# Reading a minibinder's interface with NEURL4

A leucine on a strand of human Neuralized-like protein 4 (NEURL4) sat in a collar of aromatic side chains, supplied by a helical minibinder of 98 residues. Variants of this binder were each compared with the parent, the best design up to that point. All structures and binding effects here were computed, and would need experiments to confirm them.

Target sequence: TLEFLENHGKNILLSNGNRTATRVASYNQGIVVINQPLVPQLLVQVRIDFLNRQWTSSLVLGVITCAPERLNFPASACALKRAAWLLRGRGVFHNGLKICEKFGPNLDTCPEGTILGLRLDSSGGLHLHVNGVDQGVAVPDVPQPCHALVDLYGQCEQVTIVNP

Starting binder: DEKERKIEEIIFRAFELSYEGELEEALELIVEAIRLAVENKDEDMLVWAIYIIAWIAYNLGDPELLEKVLELAEEAYERTKGPDIKWLIEFLEKAKEE

In silico complex, binder last:
């Protein structure tokens, strides 16, 4: 069963059988990681439950390629210095380097109720899904094993893992 | 370490400025972070800072800056032989050919 790992950002409270993550303070310290590595048959989906439009930026979505159970998370996913492939806004980032300027929709403008999905294809390409629609390959060859990551950053205060 | 935390904070601030489109301000900060990382002999922070300045240089469209960034990356690779800096060098060399 897909759940968020107990190892998470300091400002996260897990609920709903560890399928719901809520950032309960500030704007950061909101990294959560899915408990199973991505495999080609697995679509990991989260629904944006609550947003606070006080902030300009919203959630970051992506993968980490290192073991997540004992990782010391930084305050923000974009401060991960290694082993990270992230989508933020319309950009794709590897360890802080923007490797794609525009990919998919702007995550900073996704409304509450949006369902965001990640999966690997058979070639190791990382796909983003938005409300069930495949946006294509964000990263063509992600090292495996990797785990899906969500940073409840800025606007994003709650997400829930949902079945496809 | 207090010095390492300061360097990390500057690098992340430069990243956020770059994300917001403030490339010139981001460049000023990242150059300072690189200087501090070199002084502190902090190779991990230096490699991360090189990742960030590469992005800034690419978005500025400044081939001279990109070449300097590649030189800096190559020097860091000679000291560390790390896979992250090797990946970045390969990425930058492909970007230069375009």
């Amino acid at each position: 069963t897909l759940e968020f790992l107990e190892n998470h950002g300091k400002n996260i409270l897990l609920s709903n059988g560890n399928r719901t993550a809520t950032r309960v303070a500030s704007y950061n310290q909101g990294i959560v990681v899915i408990n199973q590595p991505l495999v080609p048959q697995l679509l990991v989906q989260v629904r944006i439950d609550f947003l606070n439009r006080q902030w300009t930026s919203s959630l970051v979505l992506g993968v980490i390629t290192c073991a997540p159970e004992r990782l010391n998370f930084p305050a923000s996913a974009c401060a991960l210095k290694r082993a990270a492939w992230l989508l933020r806004g319309r950009g794709v980032f590897h360890n802080g380097l923007k490797i794609c300027e525009k990919f998919g929709p702007n995550l900073d403008t996704c409304p509450e109720g949006t369902i965001l999905g990640l999966r690997l294809d058979s070639s190791g390409g990382l796909h983003l899904h938005v409300n069930g629609v495949d946006q294509g390959v964000a990263v063509p060859d992600v090292p495996q094993p990797c785990h899906a990551l969500v940073d409840l950053y800025g606007q994003c205060e709650q997400v829930t893992i949902v079945n496809p | 370490d207090e010095k390492e935390r300061k360097i990390e904070e500057i690098i992340f601030r430069a990243f956020e400025l770059s994300y917001e489109g403030e490339l010139e301000e981001a460049l000023e900060l990242i150059v300072e972070a690189i200087r501090l990382a070199v002084e502190n002999k902090d190779e991990d922070m230096l490699v991360w800072a090189i990742y960030i300045i590469a992005w800034i240089a690419y978005n500025l469209g400044d081939p001279e800056l990109l070449e300097k960034v590649l030189e800096l990356a190559e020097e860091a690779y000679e000291r560390t032989k790390g896979p992250d800096i090797k990946w970045l060098i390969e990425f930058l060399e492909k970007a230069k050919e375009e």

That leucine, target L97, met binder helices 3 and 5. Helix 1 lay against target C78, A79, R88 and F93, while helix 3 also reached a target loop carrying K81.

## Around the target's K81 loop

M45→K, in binder helix 3, was expected to weaken the complex severely. The methionine had rested against target K81, and with lysine the binder could not be placed reliably. Repulsion between neighbouring positive charges was a plausible cause.

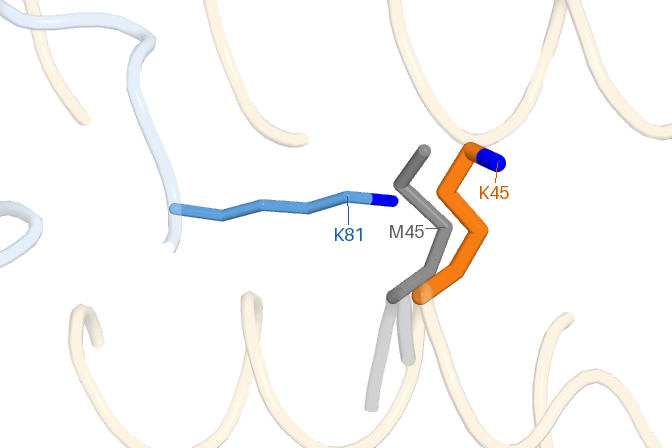
M45→K beside target K81, with the old side chain gray, the new one orange and the target blue. In every panel, a dashed line is a polar contact in that particular model; the text follows the consensus of the predictions, so the two can differ.

With M45→W, predicted binding got far worse. The methionine's contact with target K81 gave way to an uncertain binding arrangement. Tryptophan preserved hydrophobic character, so its bulky, rigid ring may have been the difficulty.

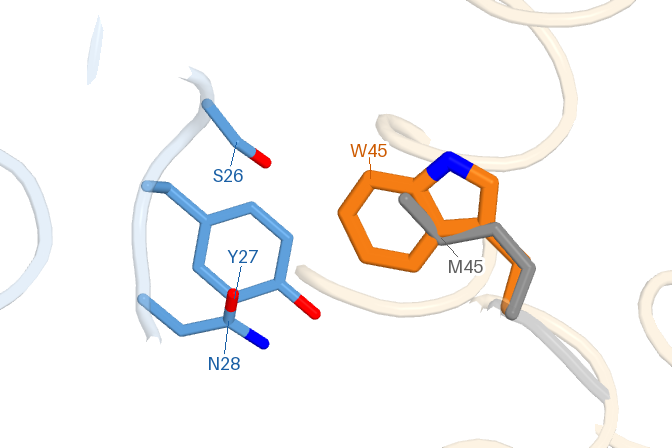
M45→W with target S26, Y27 and N28, the old binder overlaid on the new pose.

Under M45→L, modelled affinity went up, and this variant became the parent. Leucine leaned on target K81 as methionine had, although binder Y19 lost its hydrogen bond to target D108. A lysine offers a hydrocarbon stalk as well as a charged tip, and a compact, less flexible nonpolar partner probably suited that stalk.

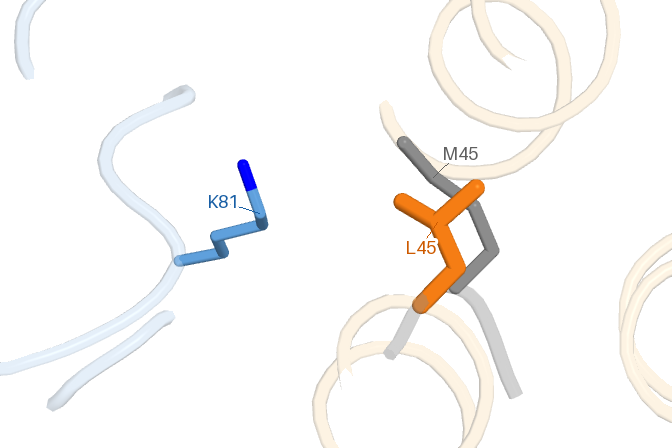
M45→L beside target K81.

E8→D, in helix 1, was predicted to leave the complex much weaker. Glutamate had formed a salt bridge with target K81, whereas the aspartate variant had no dependable placement. The charge was the same, which suggested that a side chain one carbon shorter lacked the reach.

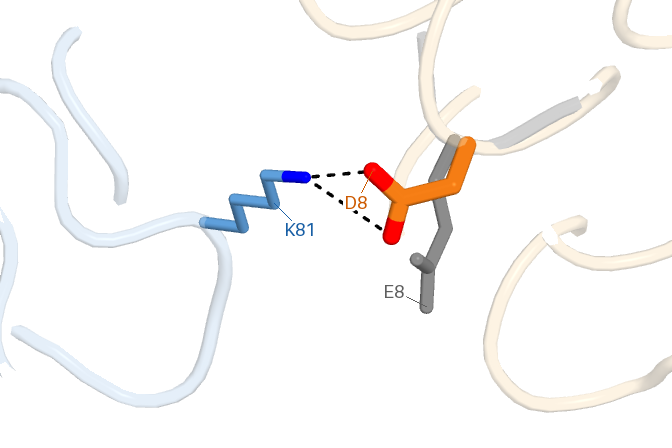
E8→D with target K81, the old binder overlaid on the new pose.

When it came to E16→D together with L45→D, computed binding got far worse. Binder E16, in helix 1, had paired with target R88, and L45 had covered target K81; afterwards the docking was uncertain. Either a shortened salt-bridge partner or a charge at a nonpolar contact could have been responsible.

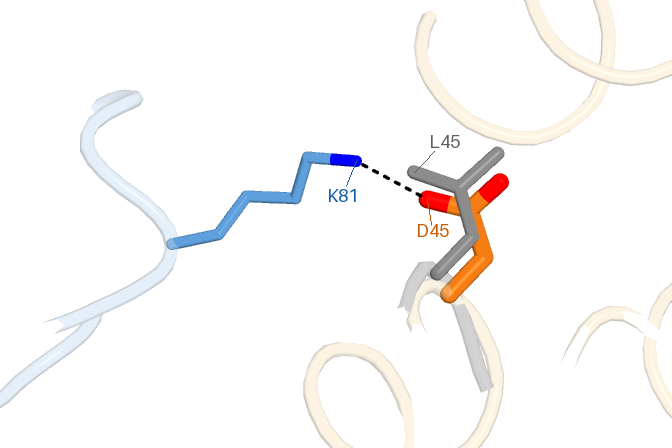
L45→D beside target K81.

## The aromatic face and the target's strands

Under Y19→N, in helix 1, predicted affinity fell sharply. The tyrosine had lain against target R88 and F93, and no trustworthy arrangement emerged with asparagine. A small polar amide probably could not replace a broad ring against arginine and phenylalanine.

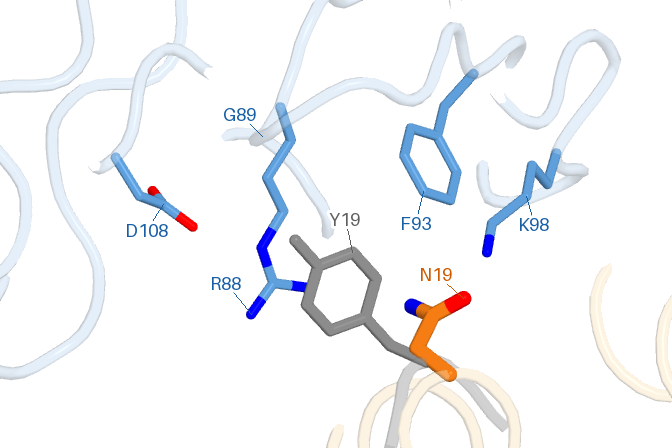
Y19→N among target R88, G89, F93, K98 and D108.

Y19→F was expected to weaken the complex greatly. Phenylalanine retained the ring that had met target R88 and F93, yet the binder's position became uncertain. This pointed to a role for the hydroxyl, but the parent had already lost its hydrogen bond to target D108, so the contacts did not explain the result.

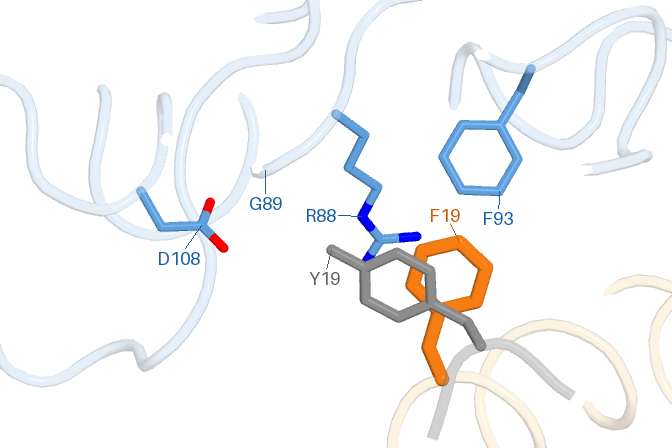
Y19→F among target R88, G89, F93 and D108.

With F12→M and F91→H combined, modelled binding got much worse. Binder F12, in helix 1, had covered target S76, C78 and A79, while F91, in helix 5, had met target L97 and I99. Neither replacement could be located reliably against the target. The cost may have come from losing a rigid ring, from setting a polar one against nonpolar residues, or from both.

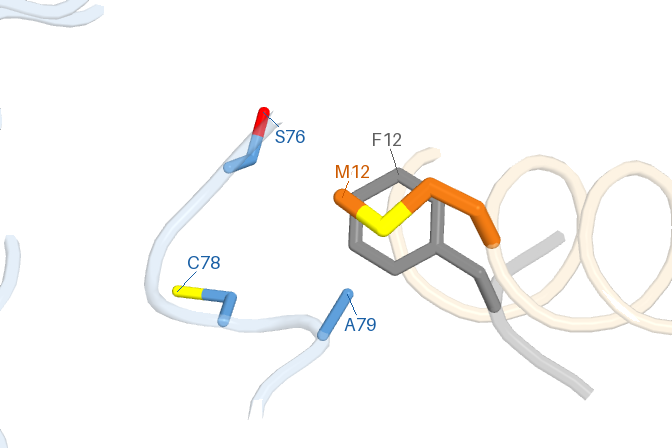
F12→M beside target S76, C78 and A79.

Under Y58→Q and F91→Y, computed affinity rose, and both changes were carried forward. In helix 3, Y58 had made no lasting target contact, and glutamine only grazed target L97. Binder Y91 kept the phenylalanine's contacts with target L97 and I99, adding a hydroxyl that may have suited a partly exposed position. Neither change could be credited alone.

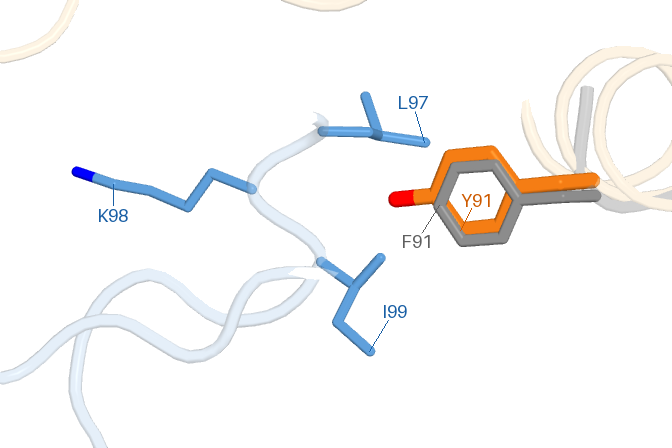
F91→Y beside target L97, K98 and I99.

Y91→M was predicted to weaken the complex markedly. The ring had rested on target L97 and I99, and methionine left the binding arrangement unresolved. These branched side chains seemed to prefer a broad, flat partner to a flexible chain, even a nonpolar one.

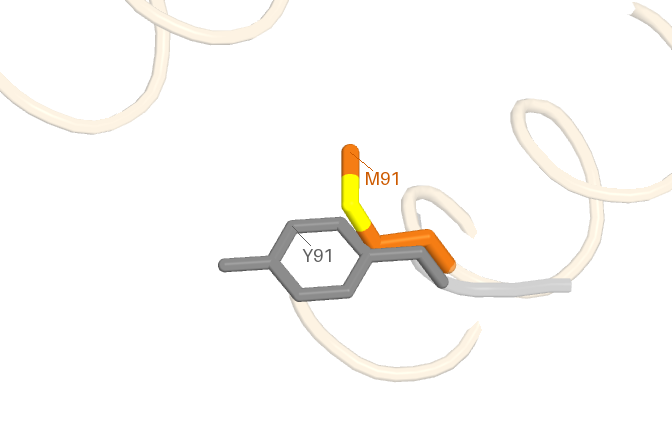
Y91→M, the old binder overlaid on the new pose, with no target residue near enough to draw.

As for F12→Y, predicted binding got better, and the variant became the parent. Tyrosine stayed against target C78 and A79, though the contact with S76 dropped out in this model. Keeping the ring presumably preserved the fit against the target helix, but no new contact accounted for the gain.

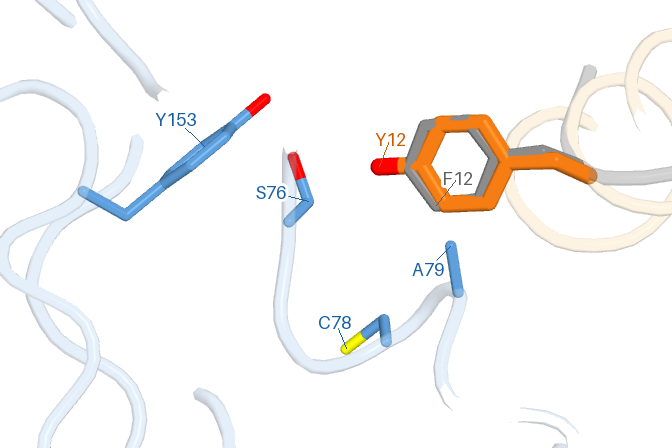
F12→Y among target S76, C78, A79 and Y153.

Under W55→F, in helix 3, modelled affinity went up, and the change was kept. Phenylalanine touched target F93, L97 and K98, just as tryptophan had, and binder Q58 gained a hydrogen bond to the backbone of target K98. The smaller ring may have let the helix settle more comfortably against the strand.

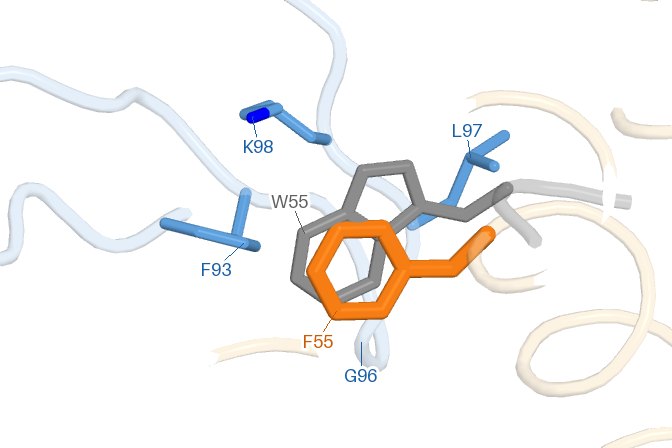
W55→F among target F93, G96, L97 and K98.

## Around the target's R82 and N95

D44→T with Y51→I, both in helix 3, was expected to make the complex far weaker. Binder D44 had formed a salt bridge with target R82, and Y51 had lain against target H94 and N95. The variant had no well-defined placement. Losing the charge, the ring or both could have explained this.

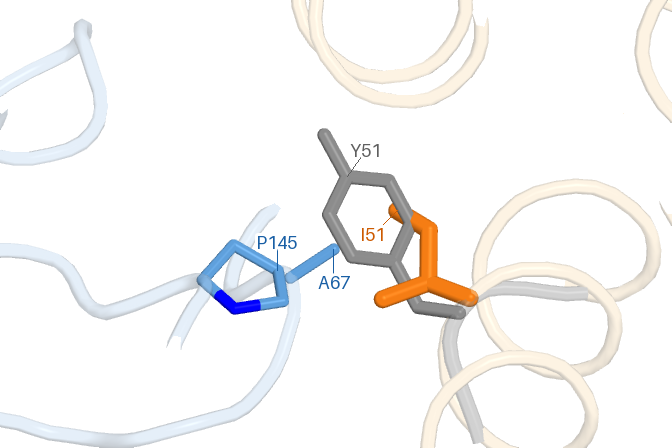
Y51→I with target A67 and P145, the old binder overlaid on the new pose.

When it came to D44→E, N59→D and D84→E together, computed binding got better, and all three passed into the parent. In helix 3, E44 kept the salt bridge to target R82 and added contact with K81. Binder D59 formed a salt bridge with target K98, which asparagine had only brushed.

In helix 5, D84 had made glancing contact with target R82 and N95. Glutamate lay against R82 and hydrogen-bonded to N95 and to the backbone of target A83. Longer reach and an added negative charge plausibly suited this basic surface, although the separate contributions remained unknown.

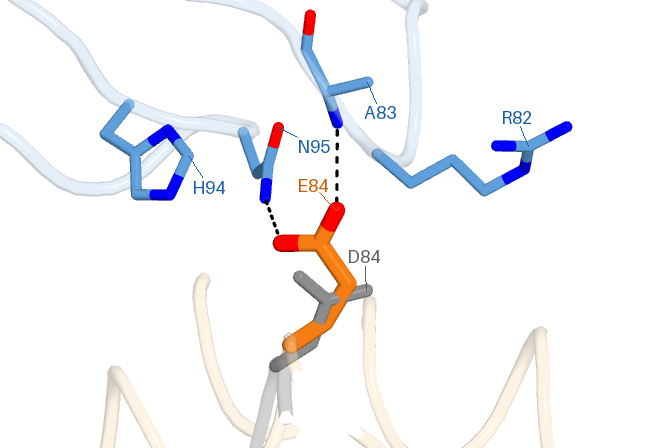
D84→E among target R82, A83, H94 and N95.

Under Y51→S, predicted affinity dropped steeply, and the parent was retained. Tyrosine had spanned target H94, N95 and L97, whereas the serine variant could not be docked with any certainty. Serine offered a hydroxyl but neither the ring nor its reach, and probably left a gap in the interface.

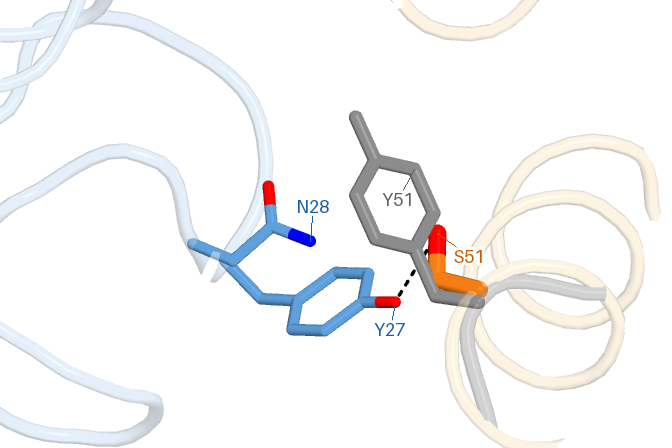
Y51→S with target Y27 and N28, the old binder overlaid on the new pose.

## The interface as a whole

The best design combined F12→Y, D44→E, M45→L, W55→F, Y58→Q, N59→D, D84→E and F91→Y. It was predicted to bind far better than the starting binder, and its interface was modelled with confidence. In this complex, binder Y12 touched target S76 and hydrogen-bonded to it, while Q58 was no longer among the main contacts.

Final binder: DEKERKIEEIIYRAFELSYEGELEEALELIVEAIRLAVENKDEELLVWAIYIIAFIAQDLGDPELLEKVLELAEEAYERTKGPEIKWLIEYLEKAKEE

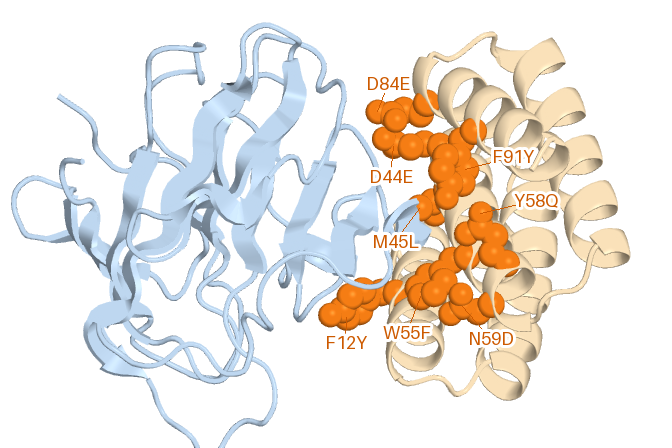
The final complex, with the target pale blue, the binder pale orange and side chains that differ from the start as orange spheres.

The predictions favored an aromatic centre. Binder Y51, F55, W87 and Y91 surrounded target L97, while Y12 and F15 met target C78, and Y19 lay against target R88 and F93. Binder W48 reached target A79, K81 and N95, and I52 covered target G96, although these two, like F15 and W87, were never varied. At position 45, a medium-sized nonpolar leucine fared best against target K81.

Around that centre, the predictions favored acidic side chains able to reach their partners: binder E8, E16, E44 and D59 for target K81, R88, R82 and K98 respectively, and binder E84 for target A83 and N95. They argued against shortening E8, putting charge or great bulk at position 45, trading Y19 even for phenylalanine, or giving up the rings at positions 51 and 91.